Shaping a minibinder against an XRE family regulator

A phenylalanine in a surface loop, next door to a glutamate, marks this site on an XRE family transcriptional regulator from Anaeromyxobacter. Every structure and binding change described here is a computer prediction, and none is an observation.

Target sequence: MKVNDRLRAQRTKLGLTDAEVASGAQLSRDEFRDLEQHEDEAVHVLHLRNLRLLCEVLGVDALDLLGIPCASCAGSDVGRSRGGRHDVVRERRVALGLSQADLADRIGFEAGVVDDIERDPDYLERWSAGLVLSLAEVLAVPPQVLLDVRCPKCGR

Starting binder, 63 residues: MPKLARILQLVEDIVEENAGASADEMVEAIYEAKERNKDDDAYVEALEQLIYKVRKAKKEAEQ

Predicted complex (target, then binder):
């Protein structure tokens, strides 16, 4: 089931209007309607801050909404850092032998963007889920680490 | 027109309007578009990727 279909199904299940969900997620009604009508909007347009609010309004887990299995429930180490996801990015980049410019080149940005990501645990909140997933893939880390979400089943 | 399509249209319009310009002139136009859209993270994200692509193309052409 695609993300837009999951959004519509969950809103309908809860008996909420598009206006109520949009208000709770701090989106315009038109923005939320786009998320329900077009399969790619939630992944490429919606930034993580609003994704969190949307999940809260709909009472759904972000990993389930995005169709991403929990790495820990699947038997893998999640690999969190004590400092948070910005430290995971730096540690994994260094472990892979990549300069900040090398990593930036792989995700399609100038090197200063990687420096911003590594200095601020909240920088990724302004990015689309699609970009964060691409970063997780390049670094070979579970998406839940960079999305900064905990699995509701195992807490990891 | 969904928001993703509107963003992609803006990117295409910038490239077309600046087709004869230098890479530096095109990057300046992209920065102006980024400032106009600075409150919308989806637009900012796409425009930052466009800056990267323009500069990469210039660098590769100089090799």
């Amino acid at each position: 089931m695609k993300v837009n279909d999951r959004l519509r199904a969950q809103r309908t299940k809860l008996g909420l209007t598009d206006a109520e969900v949009a208000s709770g997620a701090q989106l315009s009604r038109d923005e939320f309607r786009d998320l329900e009508q077009h399969e790619d909007e939630a992944v490429h347009v919606l930034h993580l801050r609003n994704l969190r609010l949307l999940c809260e309004v709909l009472g759904v887990d972000a990993l389930d909404l995005l169709g991403i299995p929990c790495a820990s429930c699947a038997g893998s180490d999640v690999g969190r850092s004590r400092g948070g996801r910005h430290d995971v990015v730096r540690e994994r980049r260094v472990a892979l032998g990549l300069s900040q410019a090398d990593l930036a080149d792989r995700i399609g940005f100038e090197a200063g963007v990687v420096d911003d990501i590594e200095r601020d645990p909240d920088y990724l909140e302004r990015w689309s889920a699609g970009l964060v997933l691409s970063l997780a893939e390049v670094l070979a880390v579970p998406p839940q680490v960079l999305l900064d979400v905990r699995c509701p089943k195992c807490g990891r | 027109m969904p928001k993703l399509a509107r963003i992609l249209q803006l990117v295409e319009d910038i490239v077309e309007e600046n087709a004869g310009a230098s890479a530096d002139e095109m990057v300046e136009a992209i920065y102006e578009a980024k400032e106009r859209n600075k409150d919308d993270d989806a637009y900012v994200e796409a425009l930052e990727q466009l800056i990267y692509k323009v500069r990469k193309a210039k660098k590769e052409a100089e090799q």

At the start, the binder's third helix lies across target Phe109 and reaches target His47, Arg126 and Leu131. Its N-terminal end meets target His38, His44 and Val45 amid several acidic side chains. Each step applies one or two swaps to the reference, meaning the best design so far. Residues belong to the binder unless assigned to the target.

1. Problem: What do L4R in the first helix and D41P in the third do together? Solution: The modelled interaction gets stronger, and both enter the reference. Arg4 keeps leucine's backbone hydrogen bond to target Glu41 and its contact with target His44 and Val45. Pro41 still rests against target His47 and Arg126, but loses aspartate's salt bridge to target Arg49. Elsewhere, Gln49 gains a hydrogen bond to the backbone of target Ile107. Arginine may suit its acidic surroundings and proline the start of a helix, though neither can be credited alone.

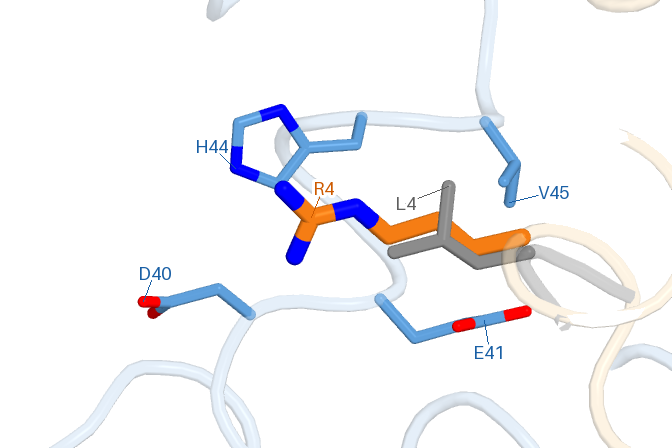
L4R near target Asp40, Glu41, His44 and Val45, with the old side chain gray, the new one orange and target residues blue. Dashes in these pictures mark polar contacts in a single prediction; the description keeps to bonds found in a majority of the models.

2. Problem: How does the first helix take K3H and R4H? Solution: The modelled interaction becomes much weaker, so the reference stays. Lys3 forms a salt bridge with target Glu31, and Arg4 lies against target His44 and Val45, whereas the variant cannot be placed reliably. Histidine is mostly neutral, so losing positive charge beside an acidic patch may contribute.

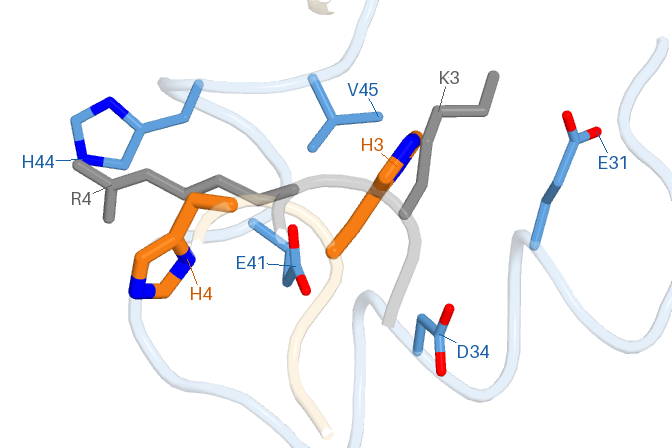
K3H and R4H near target Glu31, Glu41, His44 and Val45.

3. Problem: What follows from P2R in the N-terminal loop? Solution: Predicted strength is about the same, and Pro2 stays. Proline touches target Asp34 and His38; arginine keeps the latter contact and forms salt bridges with target Asp40 and Glu41. Gln49, however, loses its hydrogen bond, which may offset the gain.

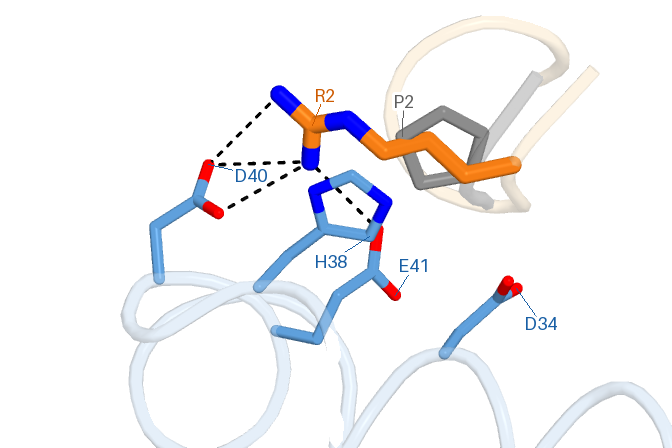
P2R near target Asp34, His38, Asp40 and Glu41.

4. Problem: E45D shortens an acidic side chain in the third helix. What is the effect? Solution: It strengthens the modelled interaction and is carried forward. Glu45 hydrogen bonds to the backbone and side chain of target Ser128, while Asp45 retains only the contact with target Leu131. These contacts do not explain the improvement.

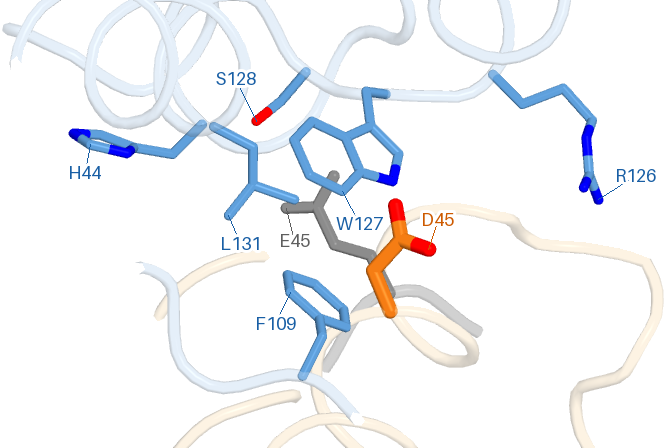
E45D near target Trp127, Ser128 and Leu131.

5. Problem: What if the N-terminal loop receives P2D? Solution: A far weaker modelled interaction results, and the swap is dropped. Asp2 touches target His38 as proline does, but brings its negative charge close to target Asp40 and Glu41. Repulsion is a plausible cost, especially as arginine is tolerated here.

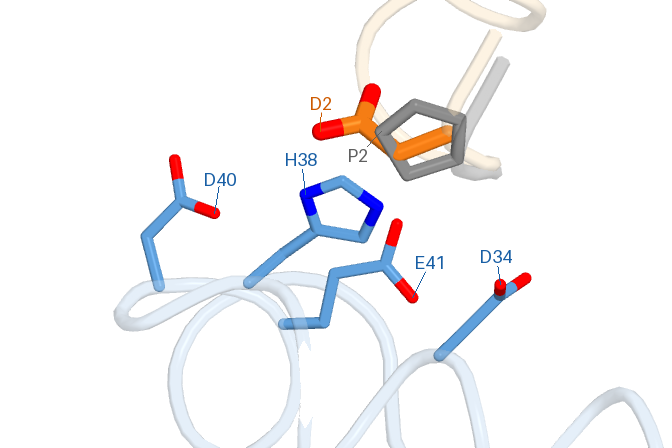
P2D near target His38, Asp40 and Glu41.

6. Problem: How do A42N and E48G fare in the third helix? Solution: They weaken the modelled interaction greatly, and neither is kept. Asn42 preserves alanine's contact with target Val45 and adds hydrogen bonds to that residue's backbone and to target His47. Gly48 gives up glutamate's packing against target Phe109. That loss, or glycine's tendency to loosen helices, may outweigh the new bonds, but asparagine could also be at fault.

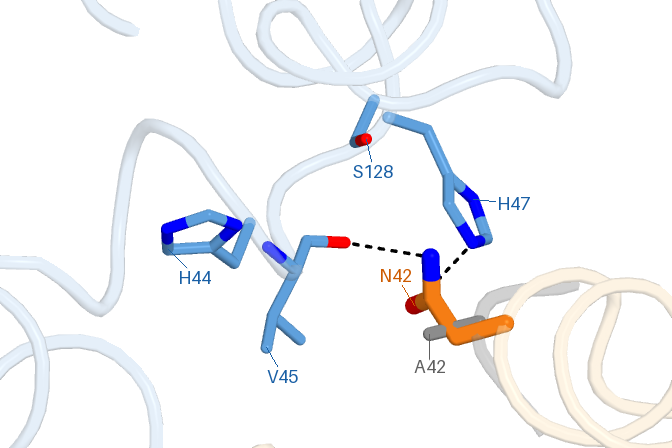
A42N near target His44, Val45 and His47.

7. Problem: What happens with E48R and Q49E, neighbours in the third helix? Solution: The modelled interaction is much weaker, leaving the reference unchanged. Arg48 reaches beyond target Phe109 to target Ile107, Gly108, Leu131 and Ser134, but Glu49 loses glutamine's hold on target Ile107 and Phe109. The binder shifts, and Tyr52 parts from target Asp105. The new contacts seem not to repay those displaced.

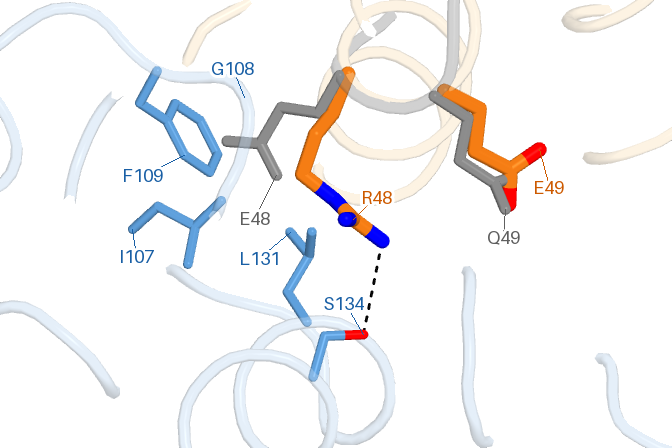
E48R and Q49E near target Ile107, Phe109 and Ser134, with the old binder overlaid on the new pose.

8. Problem: What do E48L and R55K bring to the third helix? Solution: The modelled interaction grows stronger, and the reference takes both. Leu48 meets target Phe109 as glutamate does, but offers the ring a nonpolar partner. Lys55 keeps arginine's salt bridge to target Glu110 and also packs against it. Either could account for the gain, which comes despite Lys3 losing its salt bridge to target Glu31.

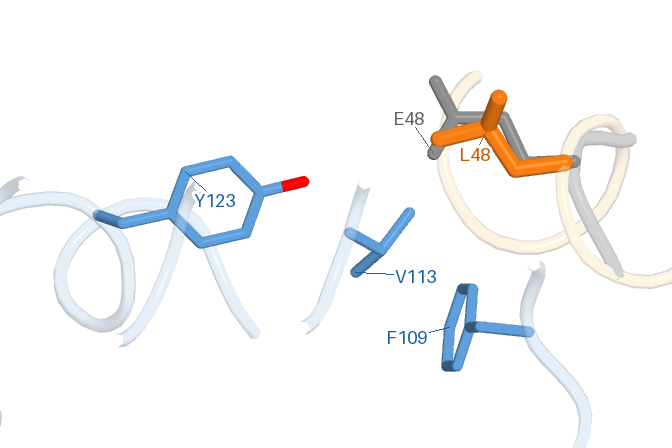
E48L near target Phe109, Val113 and Tyr123.

9. Problem: What comes of R4Y in the first helix with D45E in the third? Solution: The pair makes the modelled interaction far weaker and is set aside. Tyr4 keeps arginine's contacts and adds target Val45. Glu45 regains its hydrogen bonds to target Ser128, while Gln49 loses its bond to target Ile107. The result agrees with the preference for aspartate in step 4, although tyrosine's share is unknown.

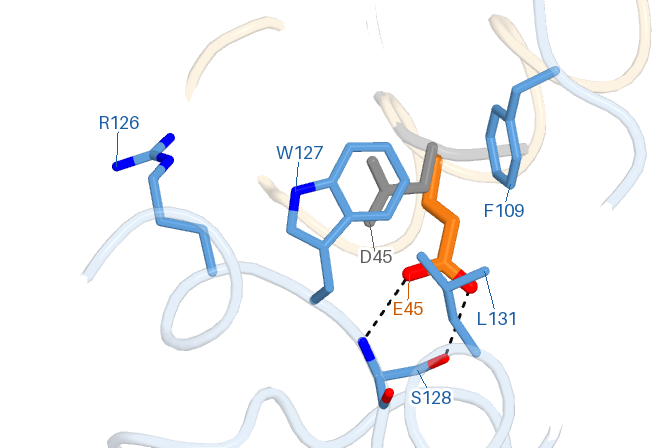
D45E near target Phe109, Trp127, Ser128 and Leu131.

10. Problem: How does the design respond to P2V in the N-terminal loop and L48M in the third helix? Solution: Predicted binding weakens sharply, and the reference holds. Pro2 sits against target His38 and Leu48 against target Phe109, but the variant has no dependable placement. Both replacements are nonpolar, so that property alone appears insufficient at one position or both.

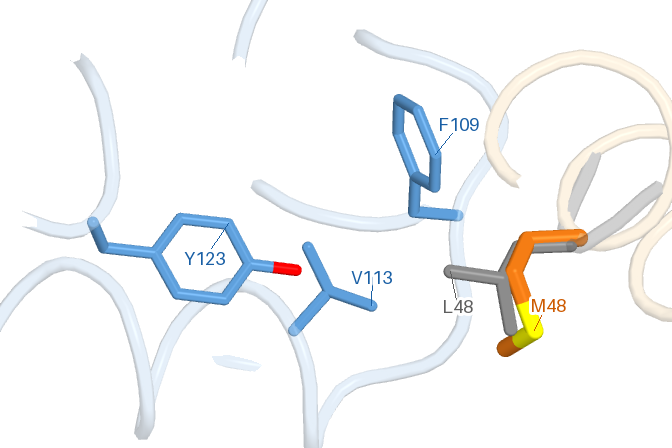
L48M overlaid on the reference pose, near target Phe109, Val113 and Tyr123.

11. Problem: What is the result of R4E in the first helix and P41L in the third? Solution: The modelled interaction gets far weaker, and both are discarded. Arg4 contacts target Glu41 and His44, and Pro41 target His47 and Arg126; their replacements cannot be located with confidence. An acid beside target Glu41 may be repelled, though leucine's effect cannot be separated.

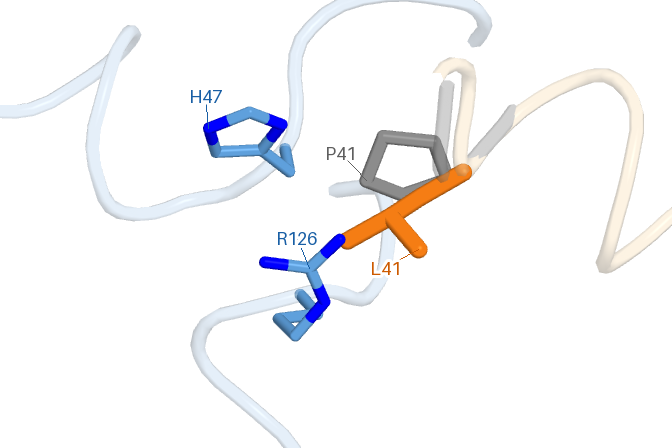
P41L overlaid on the reference pose, near target His47 and Arg126.

12. Problem: Where do Q49R and Y52H, both in the third helix, lead? Solution: They give a much weaker modelled interaction and are not retained. Gln49 and Tyr52 both touch target Phe109 and hydrogen bond to target Ile107 and Asp105, respectively. The variant's position is uncertain, perhaps because this grip on the target is disturbed.

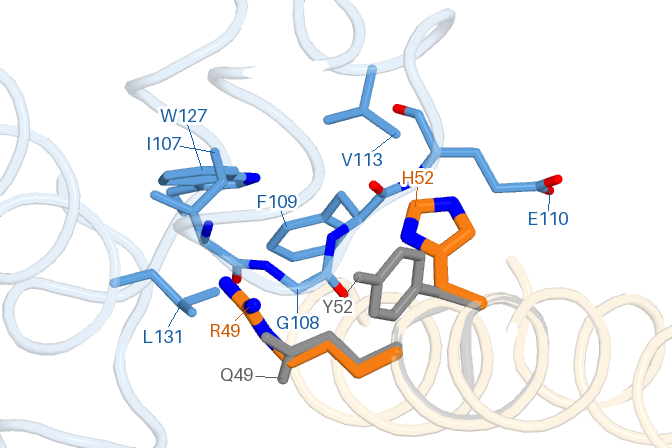
Q49R and Y52H overlaid on the reference pose, near target Ile107, Phe109 and Glu110.

13. Problem: R4K exchanges one positive side chain for another in the first helix. Does it matter? Solution: Yes, the modelled interaction is far weaker, so Arg4 remains. Arginine has a backbone hydrogen bond to target Glu41 and leans on target His44, while lysine yields no trustworthy arrangement. Charge alone seems insufficient, and arginine's longer reach or flat end group may count.

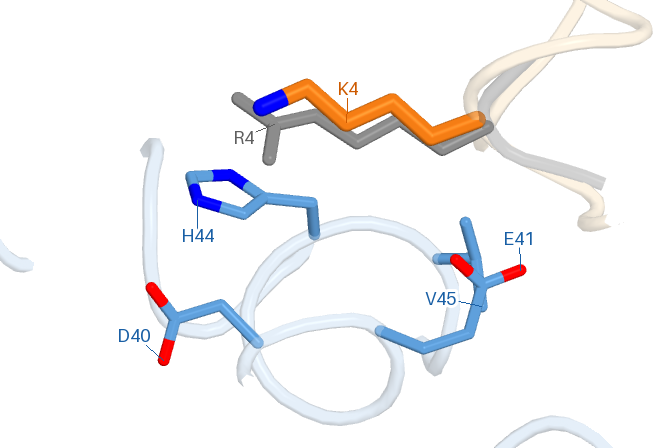
R4K overlaid on the reference pose, near target Asp40, Glu41 and His44.

14. Problem: What does M1Y do at the tip of the chain? Solution: It weakens the modelled interaction severely and is dropped. Met1 only grazes target Asp34, and the tyrosine variant cannot be placed reliably. So slight a contact does not explain so large a loss.

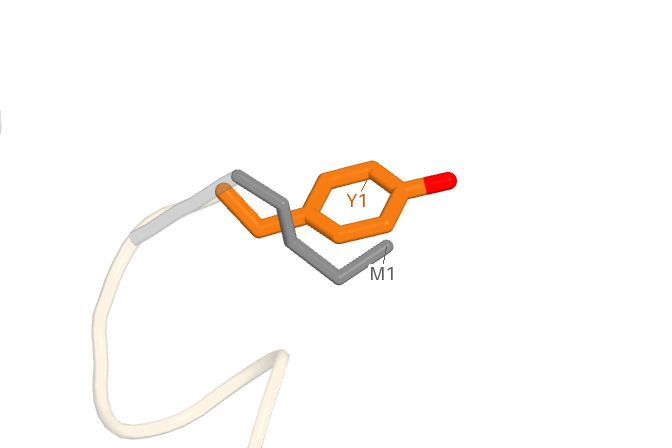
M1Y overlaid on the reference pose, with no target residue close enough to draw.

15. Problem: How does Y52I perform in the third helix? Solution: Modelled binding is much weaker, and Tyr52 stays. Tyrosine hydrogen bonds to target Asp105 and spreads over target Gly108, Phe109 and Glu110; the variant's contacts are uncertain. Isoleucine has neither a hydroxyl nor a broad ring, and either absence could matter.

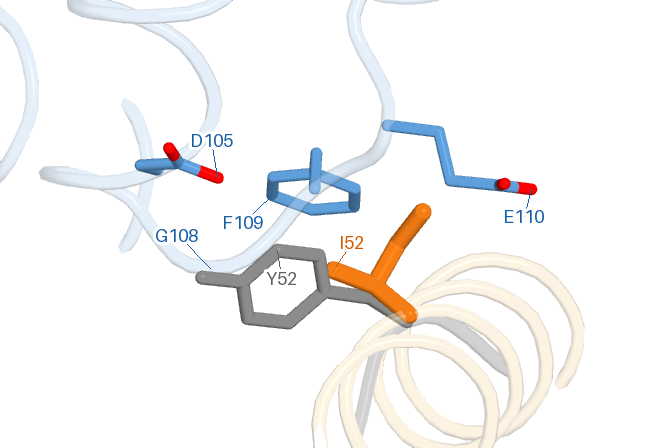
Y52I overlaid on the reference pose, near target Asp105, Gly108, Phe109 and Glu110.

16. Problem: What about P2Y in the N-terminal loop? Solution: The modelled interaction comes out far weaker, and proline is kept. Pro2 touches target His38, but no reliable pose emerges with tyrosine. Size alone is an unlikely cause, since the long arginine is tolerated in step 3.

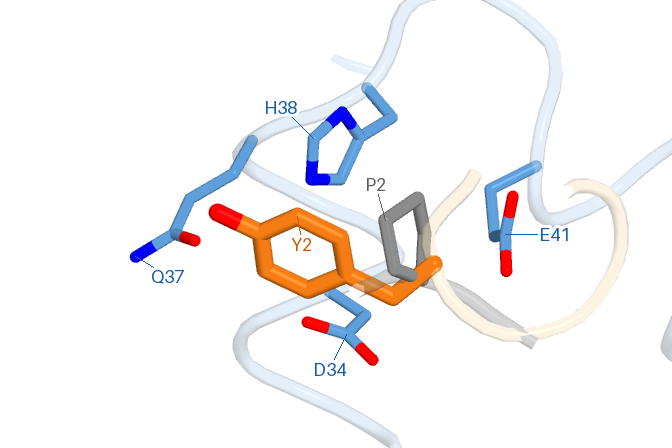
P2Y overlaid on the reference pose, near target Asp34, His38 and Glu41.

17. Problem: What changes with D39E, in the loop before the third helix? Solution: The modelled interaction is essentially unchanged, and the swap is not adopted. Asp39 has no lasting contact with the target, and Glu39 merely brushes target Arg126. Lys3 regains its salt bridge to target Glu31 without evident benefit.

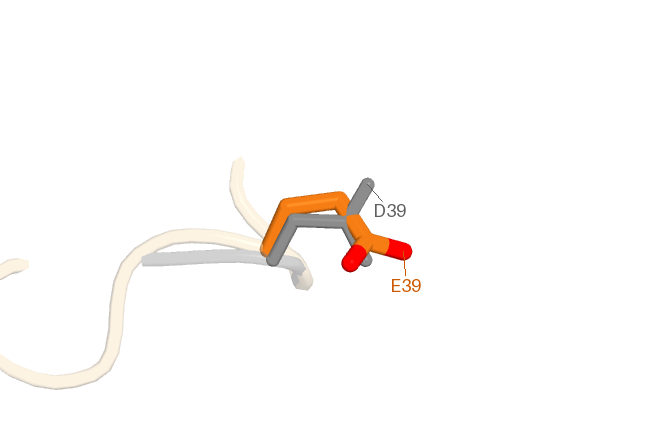
D39E, with no target residue close enough to draw.

18. Problem: How do R4Y in the first helix and A42S in the third combine? Solution: Together they leave the modelled interaction much weaker, and the reference stands. Arg4 and Ala42 cover target His44 and Val45, whereas the variant's placement is unresolved. Tyr4 also appears in step 9, which casts suspicion on it, but neither step tests it alone.

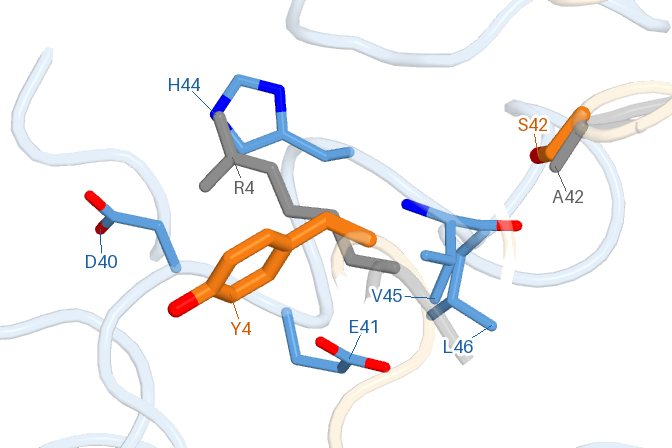
R4Y and A42S overlaid on the reference pose, near target Glu41, His44 and Val45.

19. Problem: What is the effect of Y31Q in the second helix with I51V in the third? Solution: Predicted strength holds about level, and the reference is retained. Tyr31 and Ile51 only skim target Glu110; Val51 still does, while Gln31 makes no stable contact. Both positions appear peripheral.

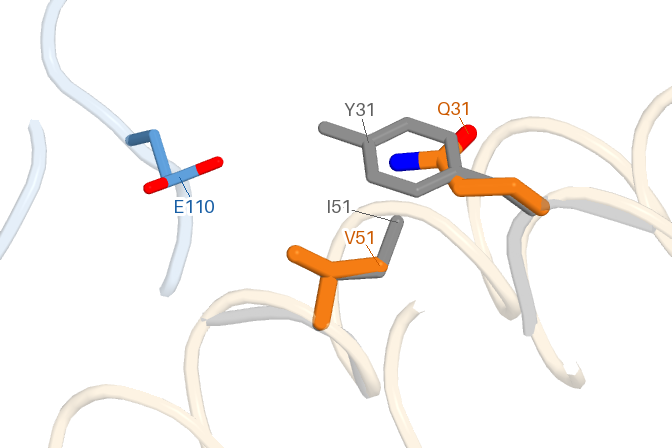
Y31Q and I51V near target Glu110.

The best design overall is the reference from step 8, carrying L4R, D41P, E45D, E48L and R55K. Its modelled interaction is far stronger than the starting binder's, and its interface is predicted with confidence.

Final binder: MPKRARILQLVEDIVEENAGASADEMVEAIYEAKERNKDDPAYVDALLQLIYKVKKAKKEAEQ

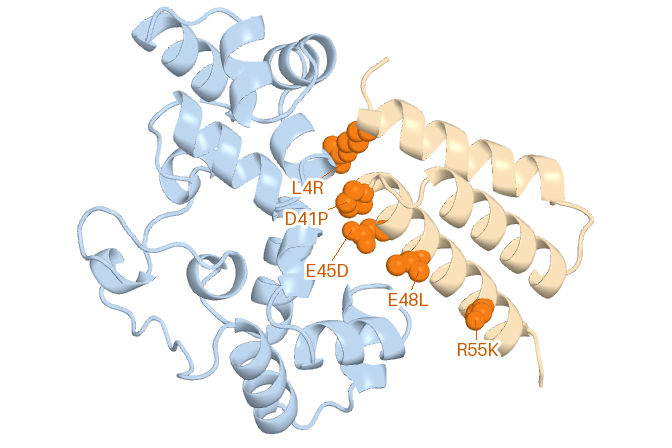
The final complex, with the target pale blue, the binder pale orange and side chains that differ from the start as orange spheres.

Around target Phe109, the predictions favor nonpolar packing edged by polar contacts. Tyr52 supplies a ring and a hydrogen bond to target Asp105, Gln49 bonds to the backbone of target Ile107, Leu48 meets the phenylalanine, and Lys55 pairs with target Glu110. Of these, only Tyr52 is tested on its own. Earlier in that helix, the predictions prefer the short Asp45 to glutamate beside target Leu131, and the best design sets Pro41 against target His47 and Arg126 and the small Ala42 against target Val45.

At the acidic patch around target Glu41, the predictions favor keeping Met1, Pro2, Lys3 and Arg4, with arginine also tolerated at position 2. They disfavor aspartate at position 2, tyrosine at 1 or 2, lysine at 4 and isoleucine at 52. They also argue against trading established contacts around target Phe109 for extra hydrogen bonds elsewhere.